Refining a nanobody against a Weissella PemK/MazF family toxin

The target is a PemK/MazF family toxin from a type II toxin-antitoxin system of Weissella.

Target sequence: MNSDYVPEKGDIVLVDFSPSRGEEIAKRRPAVVLSTPGYYLTSGLVIVVPITHATNNRLRDTFIPFETDADVDGLINPFQVRSMSVKGRHIAYAGGQVDENTLNQVFQFLDFALDR

Starting nanobody sequence: QVQLQESGGGLVMTGGSLRLSCAVSGRSFNDYDFAWFRQAPGKEREFVSGMEGDDWPTYSADSVKDRFTISRDKTKNTVYLQMNSLKPEDTAVYYCAAAIDDIDTSISDIGNYDYWGQGTQVTVSS

The two are predicted to dock like this:
Amino acid sequence: MNSDYVPEKGDIVLVDFSPSRGEEIAKRRPAVVLSTPGYYLTSGLVIVVPITHATNNRLRDTFIPFETDADVDGLINPFQVRSMSVKGRHIAYAGGQVDENTLNQVFQFLDFALDR
Amino acid sequence: QVQLQESGGGLVMTGGSLRLSCAVSGRSFNDYDFAWFRQAPGKEREFVSGMEGDDWPTYSADSVKDRFTISRDKTKNTVYLQMNSLKPEDTAVYYCAAAIDDIDTSISDIGNYDYWGQGTQVTVSS
Repeated sequence: MNSDYVPEKGDIVLVDFSPSRGEEIAKRRPAVVLSTPGYYLTSGLVIVVPITHATNNRLRDTFIPFETDADVDGLINPFQVRSMSVKGRHIAYAGGQVDENTLNQVFQFLDFALDR
Repeated sequence: QVQLQESGGGLVMTGGSLRLSCAVSGRSFNDYDFAWFRQAPGKEREFVSGMEGDDWPTYSADSVKDRFTISRDKTKNTVYLQMNSLKPEDTAVYYCAAAIDDIDTSISDIGNYDYWGQGTQVTVSS
């Protein structure tokens, strides 16, 4: 919702994940930006992976830990990568980033998923 | 499987407060979204307040925003609804509900909730 914000790789953002339908209330969760500023400037979209606190998910051992200065904790769930509208999902910067090593781990997961 | 049992309902005067409890048994407490719904006589069951199982932000219907607060105690496996500044229109059976966490679902959509308590009556008198 900040029209001056241009998402860049590693940013932690807040995202409305469920579609808004009239009076329904969307879940709003943090996510890590994977896409470049150019991707956003061209498309209005951002590619993200959500952050979760799930402790008993059967895939939890594959989720990626991270550190950040933002007031956000949890694990990155790389199975749920999304391309989402910044405007339509009310995406806002959360005040911090994940480090490059964390970001590389997410990309390695995606390389594995895409056989690259 | 998860089982839910509400308690704490009763008669309260307008302007009063009440705290509902929802005891949760079964699987891991943290894997579920929880919500309170209510149903007044002759009306459809409606969303009151909800929380995701992992201590993400809480959510409330506009009609109860700033008056009702959902919370939880992980050590007791209990979800709470603190109801302040109660009004006669808050009179209803209050239900606790749970659903396995799914980031793509609305917290307020009754159709997403698979597990329900039996309800507890709250009556607010003038």

Residues are numbered sequentially along each chain, without an antibody numbering scheme. The site on the target includes a loop carrying Glu24, Ile25 and Lys27, the following strand with Arg28, Arg29 and Pro30, and a stretch of strand and loop from Pro50 to Asn57. Target Phe17, Ser18 and Arg82 also belong to it. The starting nanobody meets this surface mainly through CDR2 and CDR3. All structures and outcomes here are computed from models of the interface, and none is measured.

1. The first variant combines Trp56His and Tyr59Gln in CDR2. Trp56 rests against target Arg29, Pro30 and Ile51 through His53, while Tyr59 touches target Ile25 and Lys27 and hydrogen bonds to the Arg28 backbone. Predicted binding is reduced, and the starting design stays. The variant cannot be placed reliably on the target. Shrinking both aromatic side chains probably removes useful packing, though their effects cannot be separated.

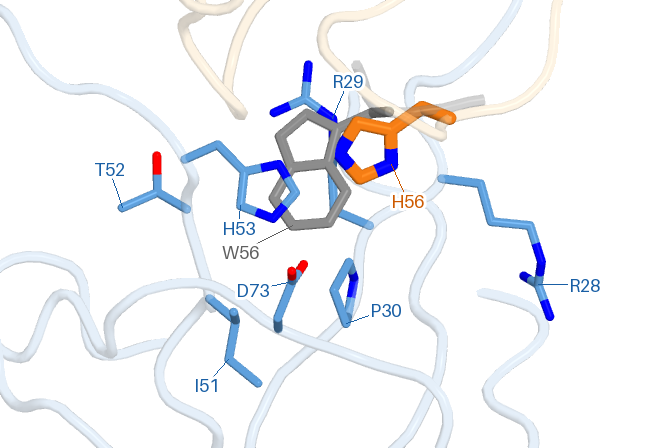
Trp56His near target Arg29, Pro30 and His53, with the old side chain gray, the new one orange and target residues blue. In every panel, a dashed line is a polar contact in that particular model; the text follows the consensus of the predictions, so the two can differ.

2. Asp55Glu and Pro57Arg change CDR2 residues that only graze target His53 and Arg28, respectively. The pair improves predicted binding and is carried forward. Glu55 forms a salt bridge with target Arg29 and hydrogen bonds to Thr52 and the His53 backbone, and Arg57 bonds to the target's Arg28 backbone. Nearby, binder Asp54 gains hydrogen bonds to target Thr55, while binder Trp56 loses some packing. The longer side chains seem to reach polar partners that the originals miss, but either could be responsible.

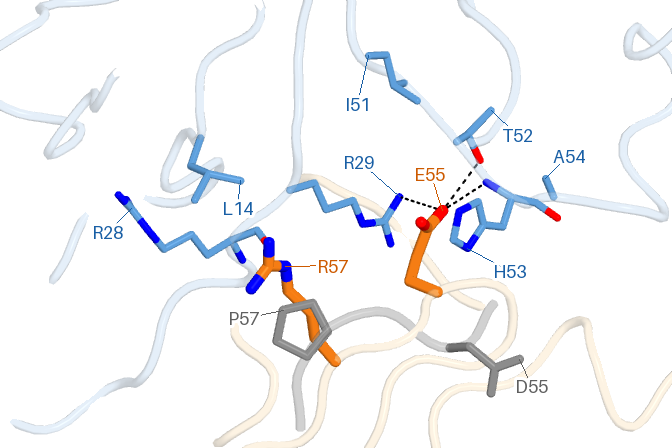
Asp55Glu and Pro57Arg with target Arg28, Arg29, Thr52 and His53.

3. In CDR3, Thr105Val replaces a residue that hydrogen bonds to target Lys27. Predicted binding is essentially unchanged, so threonine stays. Valine has a similar shape but no hydroxyl, and only brushes target Ser18 and Lys27. Elsewhere, binder Ser28 gains a hydrogen bond to target Asn56 and binder Asp54 loses its bonds to target Thr55, so gains and losses may roughly cancel.

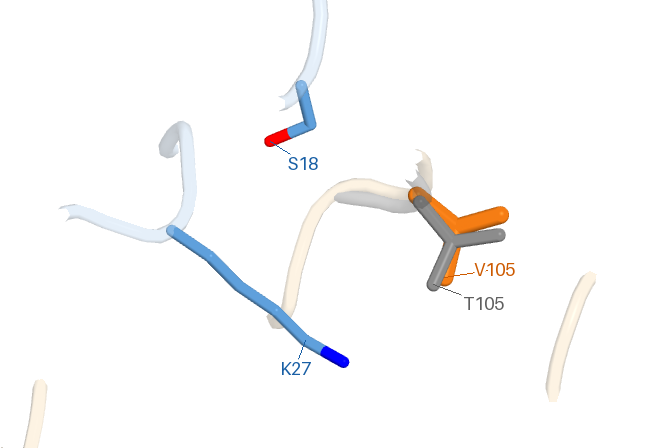
Thr105Val beside target Ser18 and Lys27.

4. Ile107Leu alters a CDR3 residue that lies against target Ile25 and Lys27 and shares a backbone-to-backbone hydrogen bond with Ile25. This reduces predicted binding and is not kept. Leucine still touches Lys27 but loses both the packing and the bond to Ile25, and some CDR2 contacts rearrange. Isoleucine branches closer to the backbone, which may help it fit this target loop.

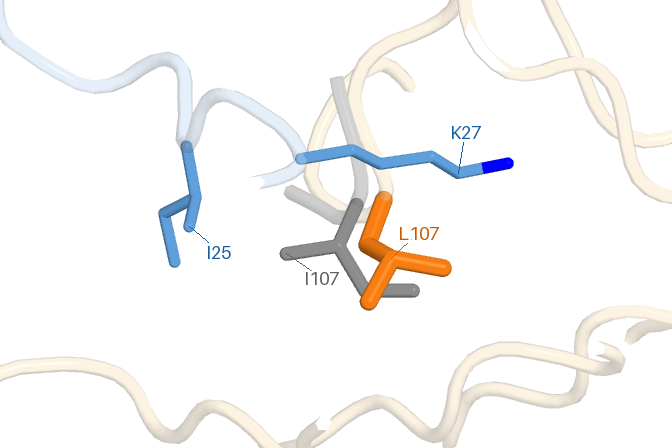
Ile107Leu with target Ile25 and Lys27.

5. Arg57Trp comes together with Ile103Pro. Arg57 hydrogen bonds to the backbone of target Arg28, and Ile103 in CDR3 sits against target Phe17, Arg29 and Pro50. Predicted binding is sharply reduced, and both substitutions are dropped. No dependable model of the complex emerges. Proline could disturb the loop and its hydrophobic contact, or tryptophan could fit poorly at position 57.

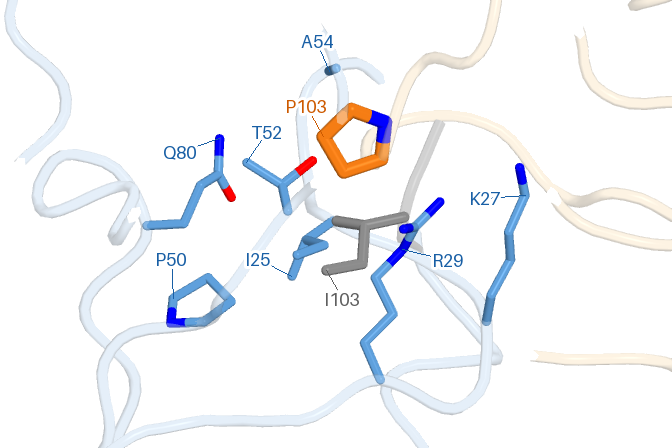
Ile103Pro with target residues including Lys27, Arg29 and Pro50.

6. Ile103Thr alone changes the same contact with target Phe17, Arg29 and Pro50. Again there is a large reduction in predicted binding, so isoleucine remains. The new contacts are unknown because the variant's placement is uncertain, but this single substitution shows that position 103 matters in the model. Threonine is probably too small and polar for a patch lined by phenylalanine and proline.

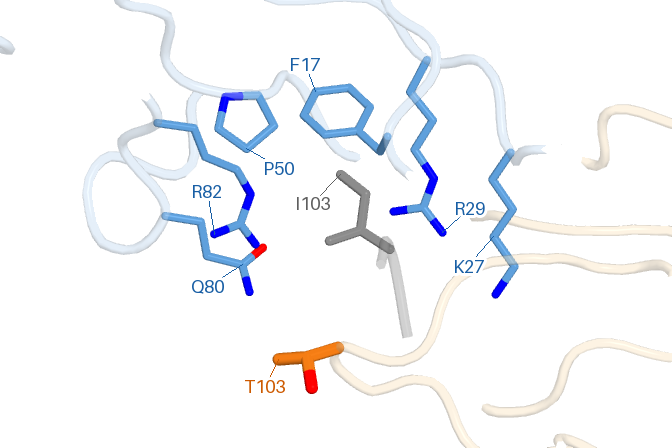
Ile103Thr, overlaid on the earlier design's pose, near target Phe17, Arg29 and Pro50.

7. Ser106Thr adds a methyl group to a CDR3 residue that hydrogen bonds to the backbone of target Ile25. Predicted binding is reduced relative to the best design so far, which keeps serine. Thr106 bonds to target Ser18 instead and leans on Glu24 and Ile25. The added contacts apparently do not make up for the altered fit against the target loop.

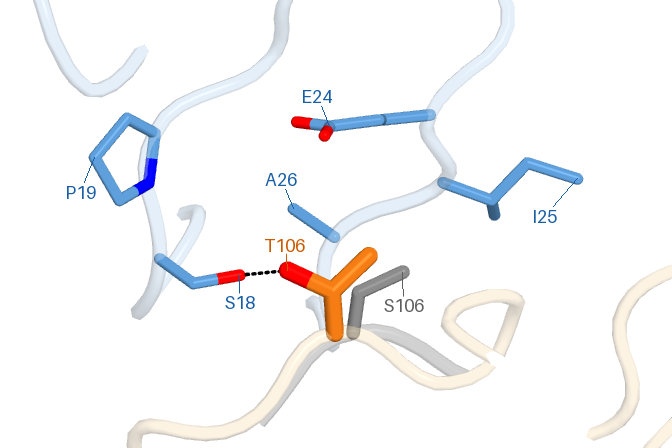
Ser106Thr among target Ser18, Glu24 and Ile25.

8. This variant pairs Asp54Ser with Ser106Thr. Asp54 touches target His53 and Ala54 and hydrogen bonds to Thr55, while Ser106 bonds to the target's Ile25 backbone. The result is reduced predicted binding, and neither is adopted. Ser54 retains only the contact with target Ala54, and Thr106 behaves as before. Since Ser106Thr is unfavorable by itself, this says little about Asp54Ser beyond its failure to compensate.

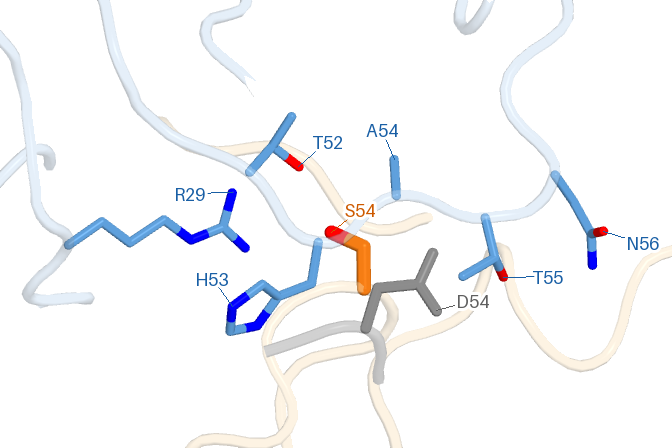
Asp54Ser alongside target His53, Ala54 and Thr55.

9. Glu52Asp in CDR2 is combined with Ser106Pro. Glu52 touches target Lys27 and forms a salt bridge with Arg29, and Ser106 has its bond to the target's Ile25 backbone. Predicted binding is greatly improved, making this the best design so far. Asp52 keeps the salt bridge without resting on Lys27, and Pro106 lies against target Ser18 and Glu24. Binder Asp54 trades its bonds to target Thr55 for a salt bridge with Arg29 and a hydrogen bond to Thr52. The shorter acid may let CDR2 settle around Arg29, and proline may stiffen CDR3 in a suitable shape, but neither effect is isolated.

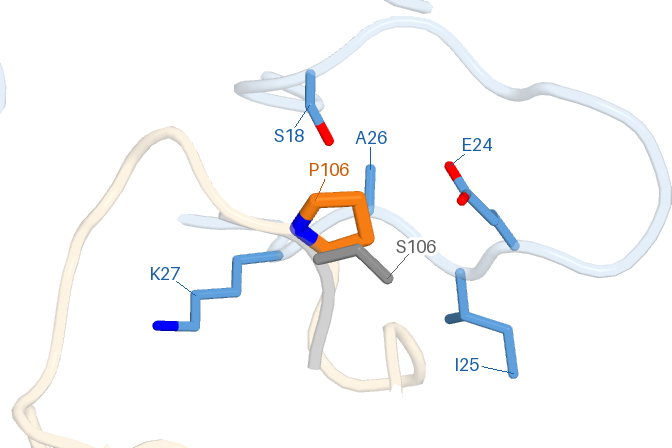
Ser106Pro with target Ser18, Glu24 and Ile25.

10. Asp33Glu in CDR1 and the reversal Asp52Glu lengthen acids that form salt bridges with target Lys27 and Arg29, respectively. Together they strongly reduce predicted binding, and the aspartates stay. The bridges survive and Glu52 touches Lys27 again, but binder Asp54 loses its hold on target Arg29 and its bond to Thr52. This mirrors the previous variant and suggests that length at position 52 affects how Asp54 sits, although Asp33Glu may also contribute.

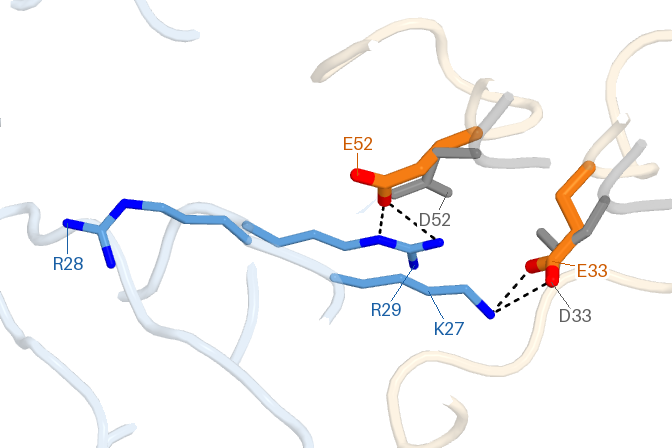
Asp52Glu and Asp33Glu near target Lys27, Arg28 and Arg29.

11. Asp33Ser and Arg57Met each remove a charge. Asp33 pairs with target Lys27, while Arg57 now lies against target Arg28, close to its like charge. Predicted binding is much reduced, so the variant is set aside. Met57 keeps the Arg28 contact without the repulsion, but Ser33 hardly reaches Lys27, and binder Asp31 and Trp56 lose some packing. The missing salt bridge is a plausible cause, though a cost from methionine cannot be excluded.

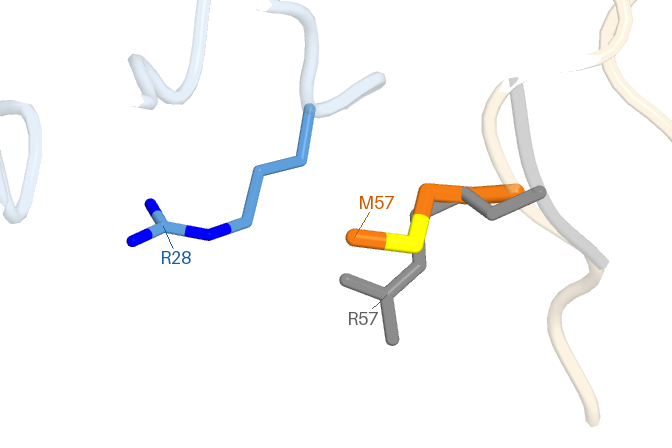
Arg57Met next to target Arg28.

12. Ser28Tyr and Asp52Tyr introduce aromatic rings. Binder Ser28, in CDR1, hydrogen bonds to target Asn56, and binder Asp52 pairs with target Arg29. A large reduction in predicted binding follows, and neither is retained. Tyr28 touches target Thr55 and Asn56. Tyr52 gives up the salt bridge, instead contacting target Lys27 and bonding to the Ile25 backbone. The nanobody shifts, separating its Phe47 from target Ile25 and bringing its Asp62 near the likewise negative target Glu23. The original orientation probably cannot accommodate the added bulk.

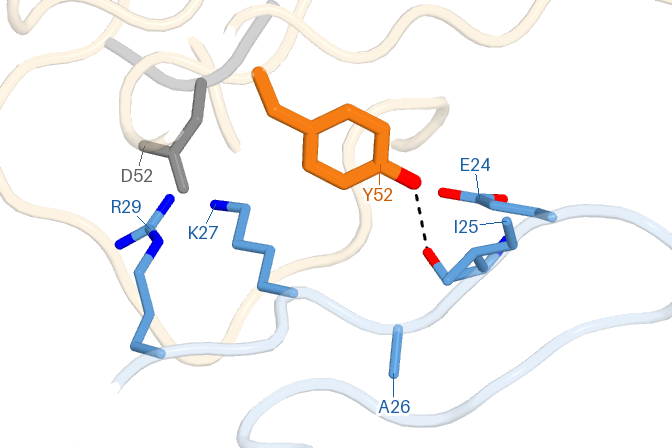
Asp52Tyr with target Ile25, Lys27 and Arg29.

13. Asp101Glu and Ile107Glu both fall in CDR3. Asp101 forms salt bridges with target Lys27 and Arg29, and Ile107 has its packing on target Ile25 and Lys27 and its backbone bond to Ile25. Predicted binding is severely reduced, leaving the best design so far in place. The modelled complex is too uncertain to interpret. A charge at the hydrophobic position 107 is likely to be costly, and the longer acid at 101 may also fit badly.

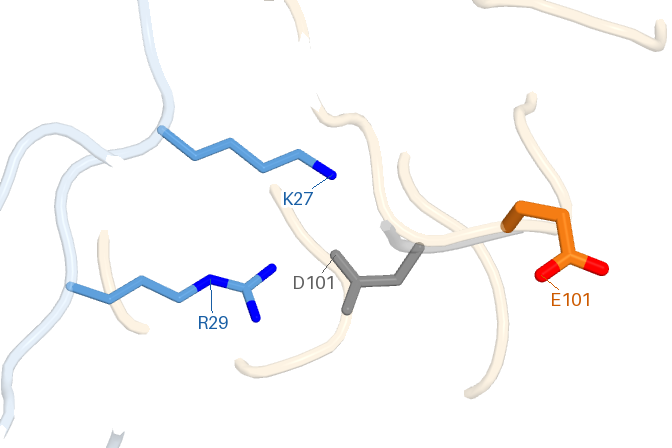
Asp101Glu, overlaid on the earlier design's pose, with target Lys27 and Arg29.

14. Next come Asp54Thr and Ser108Thr. Asp54 has a salt bridge to target Arg29 and hydrogen bonds along Thr52 to Ala54, while Ser108 in CDR3 touches target Ile25 and bonds to its backbone. Predicted binding is about the same, and the pair is not carried forward. Thr54 hydrogen bonds to target Arg29 and touches Ala54, and Thr108 keeps serine's contacts while adding target Glu24. Binder Asn30, Asp31 and Glu55 gain contacts as others are lost. The Asp54 salt bridge may be dispensable, or these gains may mask its loss.

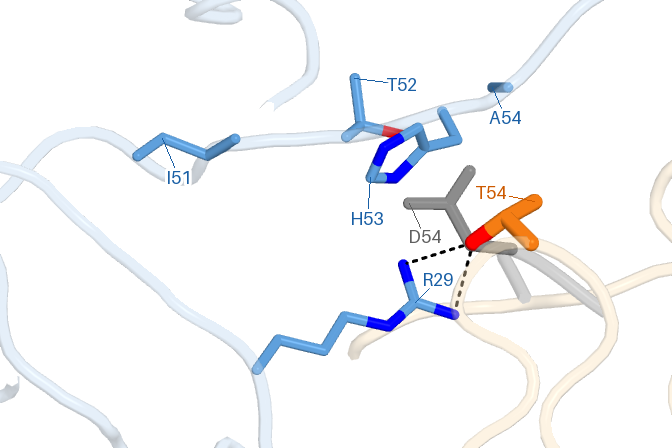
Asp54Thr near target Arg29, Thr52, His53 and Ala54.

15. Thr105Val is tried again, now in a design where Thr105 only skims target Lys27. This time predicted binding is improved, and the substitution is kept. Valine also makes little contact with Lys27, so the contacts do not explain the gain. One possibility is that the hydroxyl, which had a hydrogen bond to the target in variant 3, is now cheaper to remove. The same substitution can fare differently once its neighbors change.

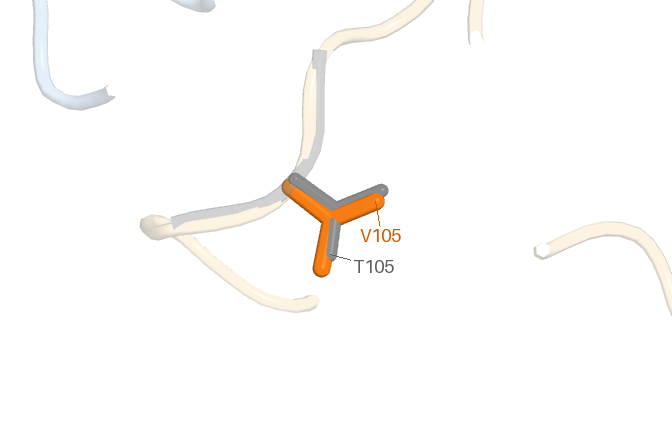
Thr105Val, with no target residue close enough to be drawn.

16. Trp56Tyr is paired with Ile107Met. Trp56 spreads over target Arg29, Pro30, Ile51 through His53 and Val72, while Ile107 still meets target Ile25 and Lys27. The combination greatly reduces predicted binding and is discarded. Tyr56 gains a hydrogen bond to the backbone of target Asp73 but loses Arg29 and Val72. Met107 preserves the backbone bond to target Ile25 but, like leucine, no longer packs against it. Poorer packing at either position could account for the result.

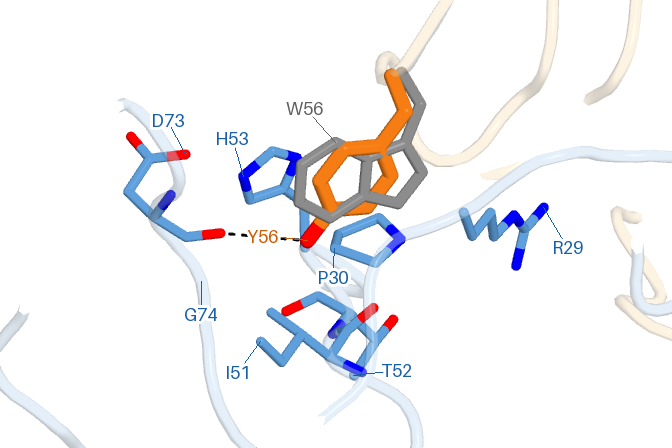
Trp56Tyr among target Arg29, Pro30, Ile51, His53 and Asp73.

The best design overall is variant 15, which carries Glu52Asp, Asp55Glu, Pro57Arg, Thr105Val and Ser106Pro. Its predicted binding is greatly improved over the start, and its interface is modelled with confidence.

Final nanobody sequence: QVQLQESGGGLVMTGGSLRLSCAVSGRSFNDYDFAWFRQAPGKEREFVSGMDGDEWRTYSADSVKDRFTISRDKTKNTVYLQMNSLKPEDTAVYYCAAAIDDIDVPISDIGNYDYWGQGTQVTVSS

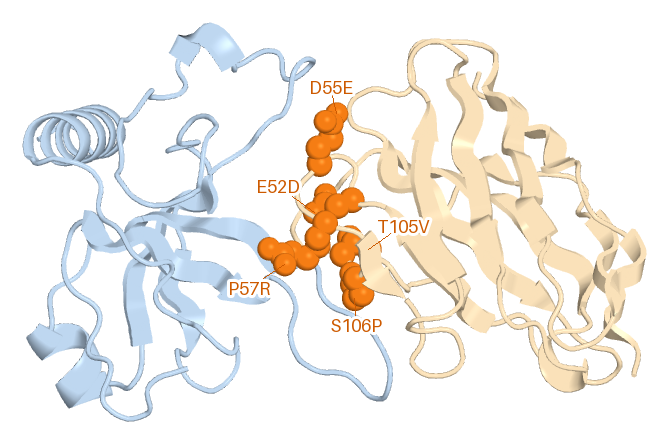
The final complex, with the target pale blue, the nanobody pale orange and side chains that differ from the start as orange spheres.

Against this target, the predictions favor short acidic side chains around its Lys27 and Arg29, supplied by binder Asp33, Asp52 and Asp101. Variants that lengthen or neutralize these all have much lower predicted binding, although each carries two substitutions. Binder Asp54 joins this cluster but tolerates threonine, at least alongside Ser108Thr. Binder Asp104 pairs with target Arg82 and binder Asp31 bonds to target Asn56, though neither is varied.

The predictions also favor closely fitting hydrophobic side chains: Ile103 against target Phe17 and Pro50, and Ile107 against target Ile25, with its backbone hydrogen bond intact. On evidence from paired substitutions, they prefer Trp56 over target Pro30 and Ile51 through His53, and Tyr59 beside target Ile25 and Lys27. Around this core, the favored binder residues are Glu55 with Arg57, Pro106 with Asp52, and Val105 once those are present.

The changes to avoid, according to the models, are a smaller or polar residue at binder position 103, replacement of isoleucine at 107 even by leucine, threonine at 106, and probably smaller rings at 56 or extra bulk at 52.